# Reshaping a minibinder against a diguanylate cyclase

The target was a diguanylate cyclase from Paludibacterium denitrificans, or possibly one domain of it. Enzymes of this family make the bacterial messenger cyclic di-GMP. The site combined largely hydrophobic strands, a helical surface rich in charged side chains, and nearby loops.

Target sequence: MCNKAHLLFIDLDGFKPINDQLGHEAGDQALIEVARRLKCTVGKNDFIGRLGGDEFVVILTQTTDHEDALSMARTLISAISIPMHILSAKIPRTLGASIGIVAISPGARNSNHDTDRSRSRNVSSETLG

Starting minibinder, 82 residues long: ESEFRKSAKFEAKMIKEGKPHGYKDSEKLKELKSMSDEELVDYLEKDLKEAKKEFGEADAFYGPPKSIFLGIIFNALSLLHQ

A model of the two together, with the target as the first chain:
Amino acid sequence: MCNKAHLLFIDLDGFKPINDQLGHEAGDQALIEVARRLKCTVGKNDFIGRLGGDEFVVILTQTTDHEDALSMARTLISAISIPMHILSAKIPRTLGASIGIVAISPGARNSNHDTDRSRSRNVSSETLG
Amino acid sequence: ESEFRKSAKFEAKMIKEGKPHGYKDSEKLKELKSMSDEELVDYLEKDLKEAKKEFGEADAFYGPPKSIFLGIIFNALSLLHQ
Repeated sequence: MCNKAHLLFIDLDGFKPINDQLGHEAGDQALIEVARRLKCTVGKNDFIGRLGGDEFVVILTQTTDHEDALSMARTLISAISIPMHILSAKIPRTLGASIGIVAISPGARNSNHDTDRSRSRNVSSETLG
Repeated sequence: ESEFRKSAKFEAKMIKEGKPHGYKDSEKLKELKSMSDEELVDYLEKDLKEAKKEFGEADAFYGPPKSIFLGIIFNALSLLHQ
């Protein structure tokens, strides 16, 4: 069985208007809620990174093929799209997300080691929005 | 009252009323629905505070050390540009 790691590059849609209309404290609250939703949606062996303002990256370590990664990406977009309460607003706010998917698998079955010169040769990408 | 507690109260209401909310795990959701209203608000506020602790700063990471996480990302991006 050959597992592939998948990277999900997540860009939030609609984040700038929250900052512009409700201020940066509200924007920070929205990012925290997105992070919470990502954390409670991915598996316990998956990794999450926040890169700058409104960008997130997820590393899926337990996917077996591209369809597993697509299913998770759709689930994450769905979770992010559920309206969230942001303190300054009287009505819940809605975000969207665009997710780029990059599949990575080792090109060789050697250990990852500088002297081994092992490189990934199976890289593919897809964007969902 | 804290900002996170206000948000927790909103989310608790959505959960108890069966309206859209941010919890996808059906087993956790059963547990949340079984709590008293005050217990649920306390739990949700704590959950938000934990997320702020873990992700409140730019370049926050959950998982391997930052250098390893970024190395994985940069290798993937470099291969796409080739």

All the structures and binding outcomes described here came from computation, and none was measured. Each mutant carried one substitution in the binder and was compared with the parent, meaning the best design up to that point.

## 1. H21V

Binder His21, a loop residue that only grazed target Ile82, was replaced by valine. The substitution was predicted to be harmless but no improvement, and the parent was kept. Valine also grazed Ile82, so the exchange probably mattered little locally. Elsewhere, binder Ser7 gained a hydrogen bond to the backbone of target His85 without lifting the ranking.

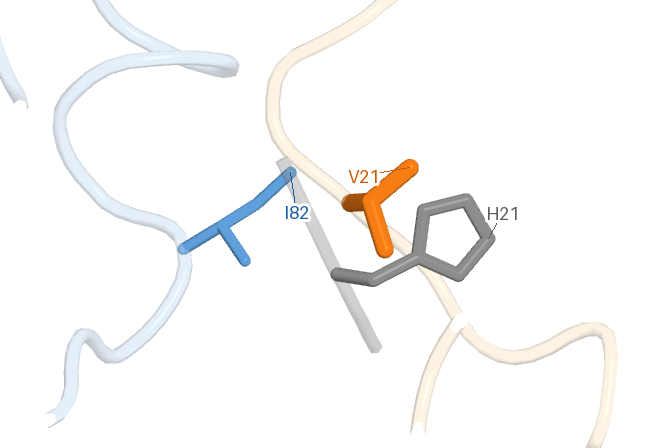
H21V beside target Ile82, with the old side chain in gray, the new one in orange and the target in blue. These views use one predicted model apiece and draw its polar contacts as dashes; the text goes by what most predictions agree on, which may be fewer bonds.

## 2. F69Y

Phe69, in the binder's fourth helix, lay against the target strand residues Phe47, Ile48, Gly49, Val57 and Ile59. Changing it to tyrosine added a hydroxyl to the ring. The mutant ranked worse and was dropped. It could not be placed reliably on the target, but a plausible reason is the cost of burying a polar group against a hydrophobic patch.

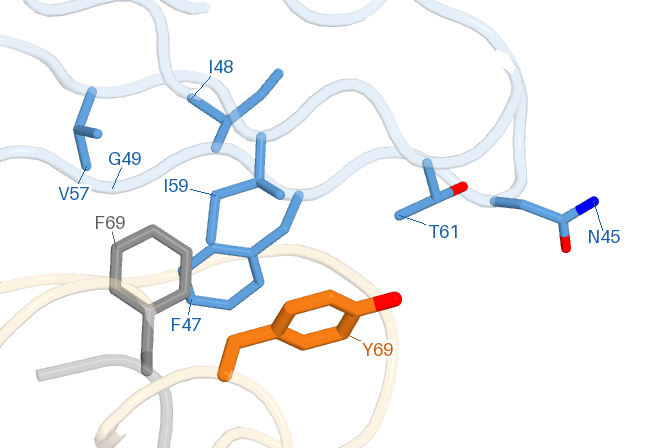
F69Y among target residues including Phe47, Ile48, Gly49, Val57 and Ile59.

## 3. Y62F

Tyr62, on the binder's strand, rested against target Lys39 and Ile48 and shared a backbone hydrogen bond with Ile48. Substituting phenylalanine removed its hydroxyl. This was predicted to be harmful, so tyrosine stayed. No trustworthy model of the complex emerged, which left the role of the hydroxyl unclear.

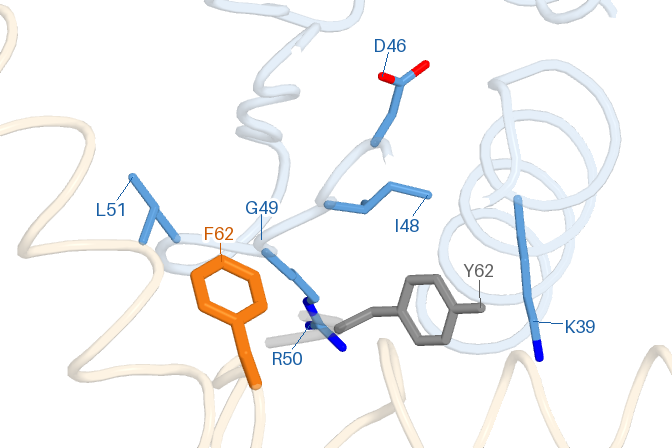
Y62F laid onto the parent's pose, near target Lys39, Asp46 and Ile48 through Leu51.

## 4. G22I

Isoleucine replaced Gly22, a binder loop residue in only faint contact with target Arg36, Arg37, Cys40 and Ile82. The mutant ranked better and became the parent.

Ile22 settled against target Arg37, Cys40 and Ala79, probably filling space that glycine, with no side chain, had left open. Other contacts shifted too. Binder Ser7 gained a hydrogen bond to the backbone of target His85, and binder Phe10 reached target Met84, while binder Tyr23 and Lys24 lost their packing against target Arg36 and Ala79, respectively.

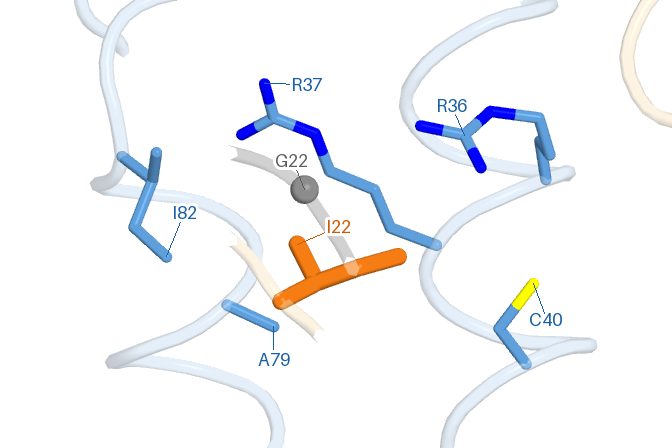
G22I with target Arg36, Arg37, Cys40, Ala79 and Ile82.

## 5. A60S

Ala60, on the binder's strand, shared a backbone hydrogen bond with target Arg50 and was changed to serine. The substitution was predicted to be helpful and was carried forward with G22I. Ser60 made the same bond, so the contacts did not explain the gain. A small polar side chain may simply have suited this stretch of strand.

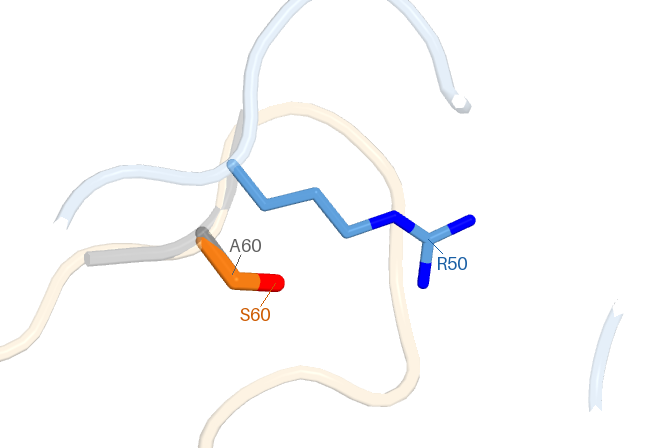
A60S next to target Arg50.

## 6. K52R

In the binder's third helix, Lys52 leaned on target Ile32 and was exchanged for arginine. The mutant ranked about level with the parent and was not adopted. Arg52 touched the same residue, suggesting that either long, positively charged side chain could offer its hydrocarbon stem to the isoleucine.

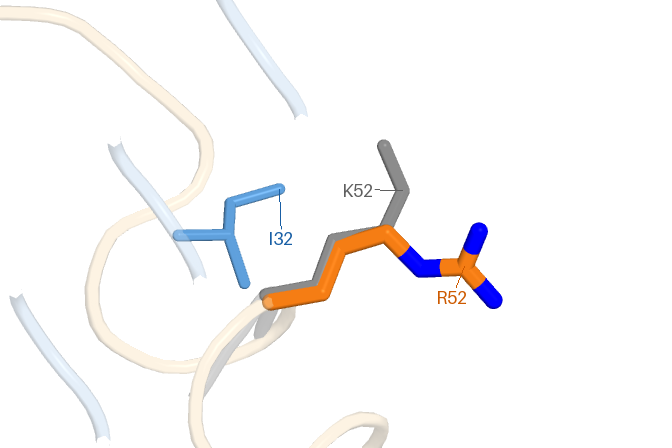
K52R next to target Ile32.

## 7. Y62F

Phenylalanine was tried again at binder position 62, now alongside Ile22 and Ser60. The parent's tyrosine still touched target Lys39 and Ile48, with a backbone hydrogen bond to the latter. Once more the mutant ranked worse and was set aside.

Phe62 kept the backbone bond and the Lys39 contact but no longer packed against Ile48. The hydroxyl may have helped to position the ring, and the same outcome in two parents strengthened the case for keeping it.

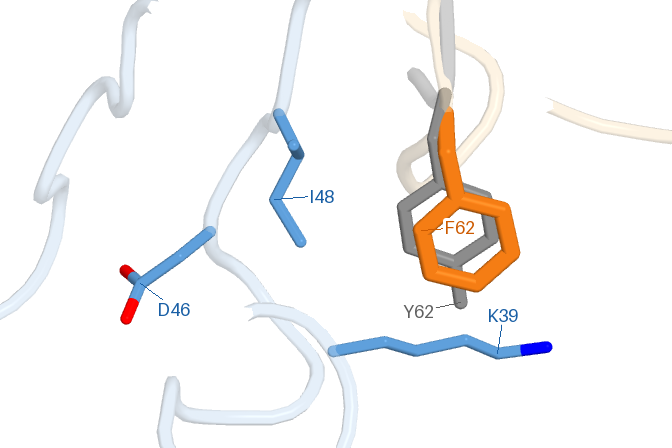
Y62F with target Lys39, Asp46 and Ile48.

## 8. E54S

Glu54, in the binder's third helix, lay against target Lys39 and formed a salt bridge with it. Shortening it to serine was predicted to be harmful, and glutamate was retained. Ser54 made no consistent contact with the target, most likely because it had neither the reach nor the negative charge to engage the lysine.

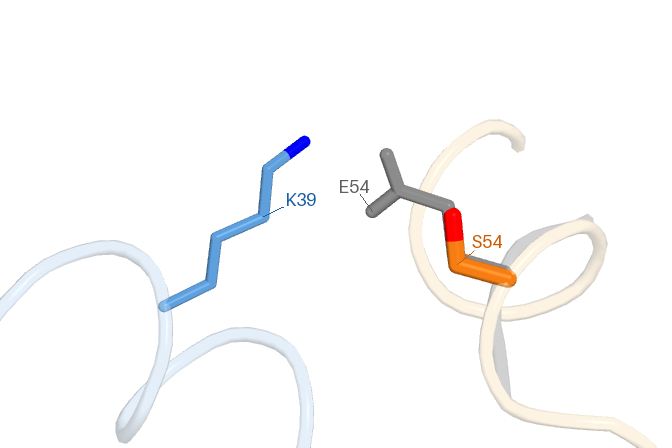
E54S with target Lys39.

## 9. S7L

Leucine took the place of Ser7 in the binder's first helix, where serine had hydrogen-bonded to target Gln29 and the backbone of target His85. The mutant ranked far worse and was discarded. Its position on the target was uncertain. Leucine's side chain cannot form hydrogen bonds, and its bulk probably did not fit this polar spot.

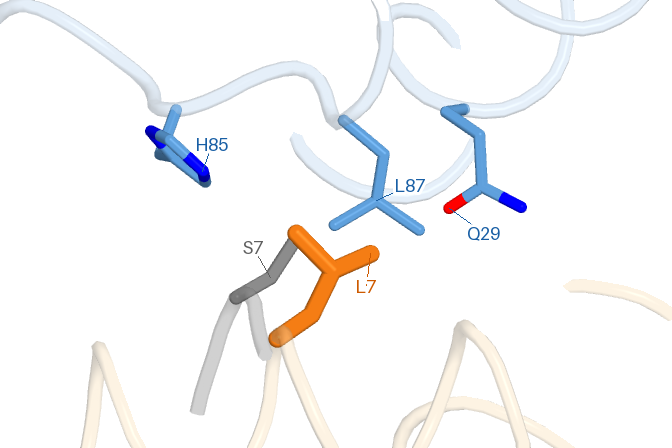
S7L with target Gln29, His85 and Leu87.

## 10. G56V

Gly56, in the loop after the binder's third helix, hydrogen-bonded through its backbone to target Arg50. Valine here was predicted to be very harmful, so the parent stood.

Val56 touched target Ile32 but lost the Arg50 bond. Binder Phe55 and Asp59 also lost their backbone bonds to Arg50, and binder Ser7 lost its bond to target His85. New packing of binder Ile73 on target Leu51 and binder Leu80 on target Phe9 did not compensate. Glycine allows backbone angles that valine strongly disfavors, and the loop probably relied on them.

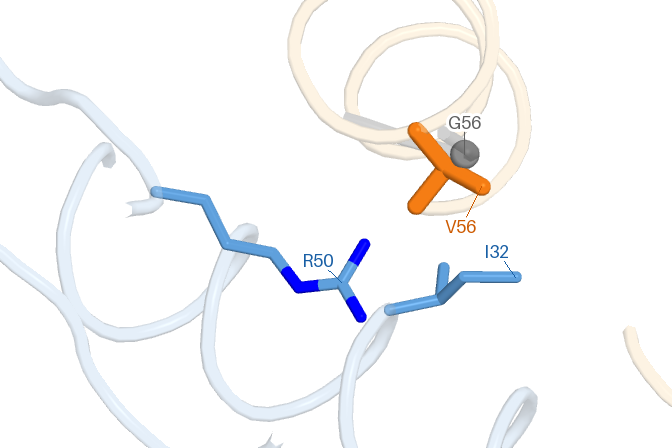
G56V with target Ile32 and Arg50.

## 11. K24Y

Binder loop residue Lys24, which had no stable target contact in this parent, was changed to tyrosine. The mutant ranked far worse and was not kept. No dependable arrangement of the complex was found, so contacts offered no explanation. The aromatic ring may have disturbed the loop carrying binder Ile22.

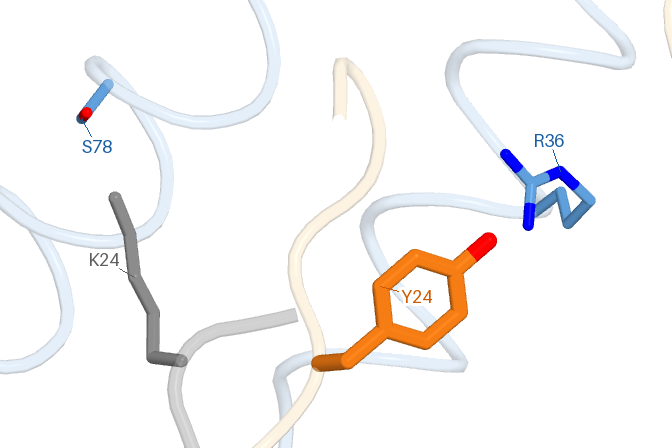
K24Y laid onto the parent's pose, with target Arg36 and Ser78.

## 12. K24R

The same binder lysine, still without a regular partner on the target, was next replaced by arginine. This was predicted to be harmless, with no real gain, and lysine remained. Arg24 reached target Thr75, but keeping a long, positively charged side chain may have mattered more than the added contact.

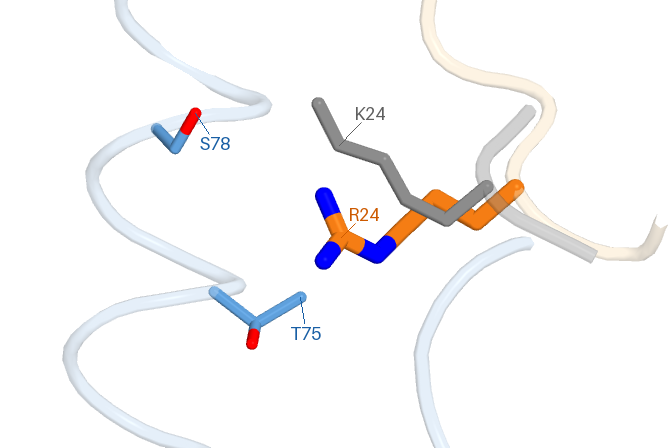
K24R with target Thr75 and Ser78.

## 13. P20V

Valine was substituted for Pro20, a binder loop residue that only brushed target Ile82. The mutant ranked far worse, leaving the parent in place. Val20 touched Ile82 just as lightly, so the contacts did not account for the drop. Proline restricts the backbone and may have held the loop in shape.

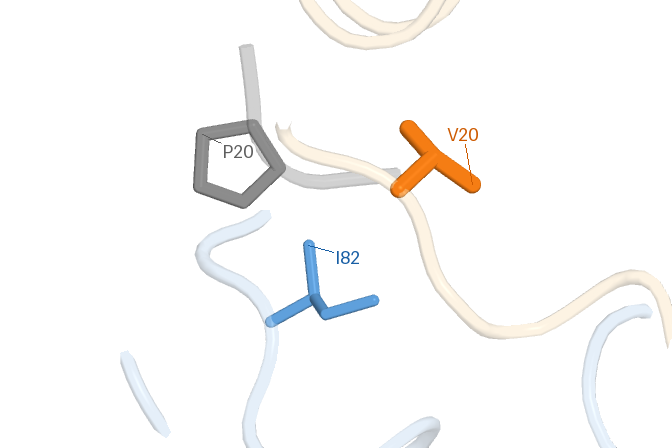
P20V beside target Ile82.

## 14. K24E

Glutamate reversed the charge of binder Lys24, which made no lasting contact with the target. The substitution was predicted to be harmful and was rejected. Glu24 merely skimmed target Ser78, which explained little. Taken with tyrosine and arginine, the result suggested a preference for positive charge here, perhaps through interactions within the binder.

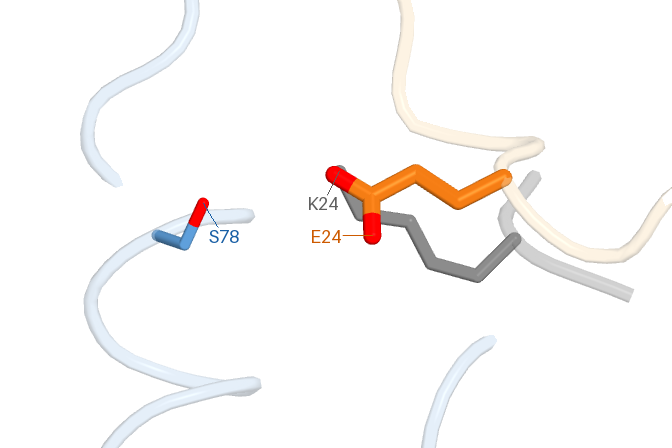
K24E beside target Ser78.

## 15. S60N

Binder Ser60, paired through its backbone with target Arg50, was changed to asparagine. This mutant ranked far worse, and serine stayed. Asn60 kept the backbone bond, but binder Asp59 lost a hydrogen bond to the backbone of target Gly52, and binder Phe69 lost contact with target Val57. Since alanine and serine are both small, the larger amide may have nudged the strand and its neighbors out of position.

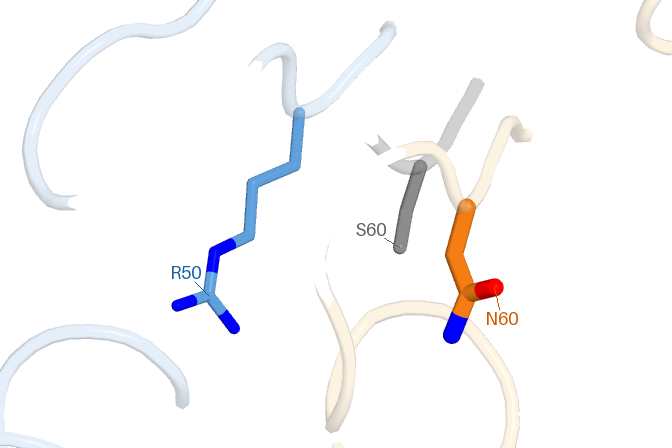
S60N next to target Arg50.

## 16. P20I

Binder Pro20, with its glancing contact to target Ile82, was this time replaced by isoleucine. The substitution was predicted to be very harmful, and proline was kept. Ile20 did pack against Ile82, yet fared poorly as valine had. Both results pointed to loop geometry as more important here than added hydrophobic contact.

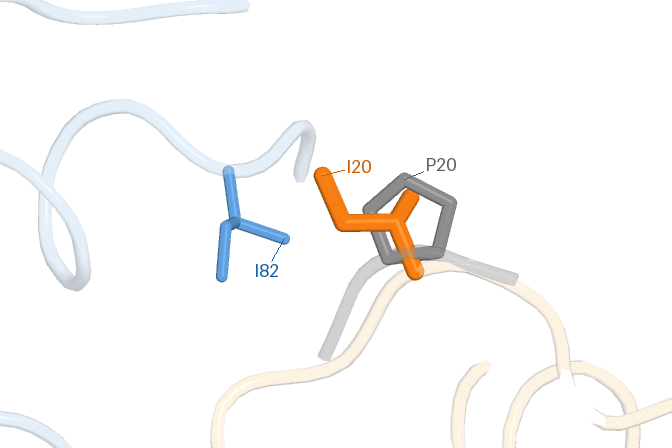
P20I beside target Ile82.

## 17. P64L

Pro64, in the loop following the binder's strand, sat against target Phe47 and was changed to leucine. The mutant ranked far better and became the parent.

Leu64 still packed against Phe47, and the contacts changed farther away. Binder Ala58 gained backbone hydrogen bonds with target Gly52 and Gly53, while binder Asp59 lost its backbone bond with target Arg50 and binder Ile73 left target Leu7. Leucine may have fitted the aromatic ring better, or removing proline may have freed the strand and adjoining loops to settle differently.

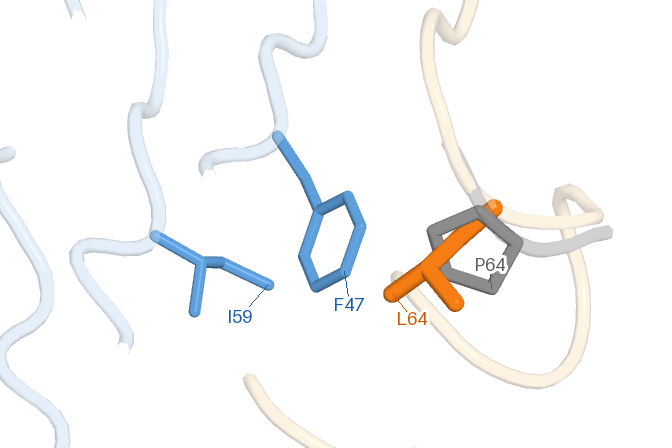
P64L with target Phe47 and Ile59.

## 18. F69M

Methionine replaced binder Phe69, whose ring covered target Phe47, Ile48, Gly49, Val57 and Ile59. The mutant ranked worse, so phenylalanine was retained.

Met69 reached Phe47, Ile48 and Ile59 but not Gly49 or Val57. Binder Ala58 lost its bonds with target Gly52 and Gly53, although binder Asp59 regained its bond with target Arg50 and binder Ile73 picked up target Leu7 and Leu51. Together with the tyrosine result, this suggested that the patch preferred a broad, wholly nonpolar ring.

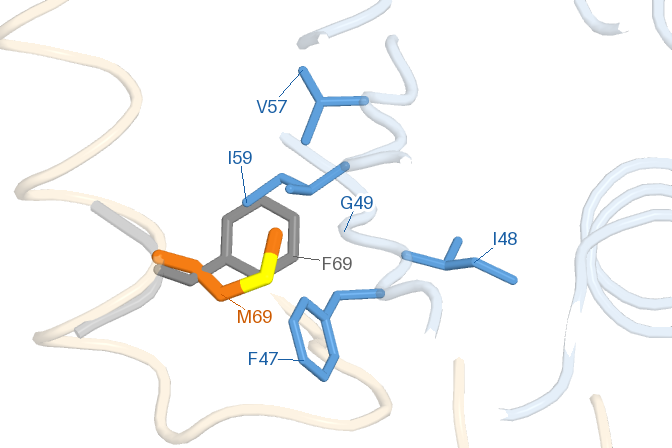
F69M with target Phe47, Ile48, Gly49, Val57 and Ile59.

## The final design and what the target wants

The best design combined G22I, A60S and P64L. It ranked far better than the starting design, and its interface was predicted with confidence.

Final sequence: ESEFRKSAKFEAKMIKEGKPHIYKDSEKLKELKSMSDEELVDYLEKDLKEAKKEFGEADSFYGLPKSIFLGIIFNALSLLHQ

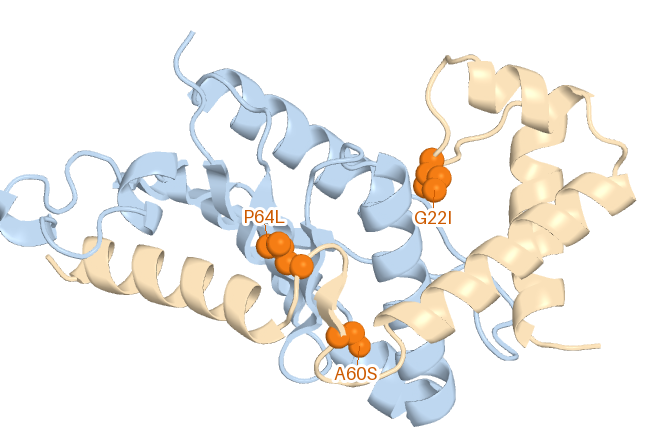
The final complex, with the target in pale blue, the binder in pale orange and the side chains from G22I, A60S and P64L as orange spheres.

The predictions favored a binder that covered the target's strands with hydrophobic side chains, notably phenylalanine at position 69 and leucine at 64. Binder Ile72, Ile73, Leu77 and Leu80 extended that surface, though they were never varied. Alongside it, backbone hydrogen bonds ran to target Ile48, Arg50, Gly52 and Gly53, and this part of the binder did best with glycine at 56, serine at 60 and tyrosine at 62.

On the target's helical side, the predictions favored a binder with isoleucine at 22 against target Arg37, Cys40 and Ala79, glutamate at 54 opposite target Lys39, and a small, hydrogen-bonding serine at 7. Proline at binder position 20 and lysine or arginine at 24 were also preferred, despite little direct contact.

In the binder, the predictions argued against added bulk at 7, 56 and 60, tyrosine or methionine at 69, and removing the hydroxyl at 62 or the long acidic side chain at 54. They also disfavored branched side chains at 20 and tyrosine or glutamate at 24.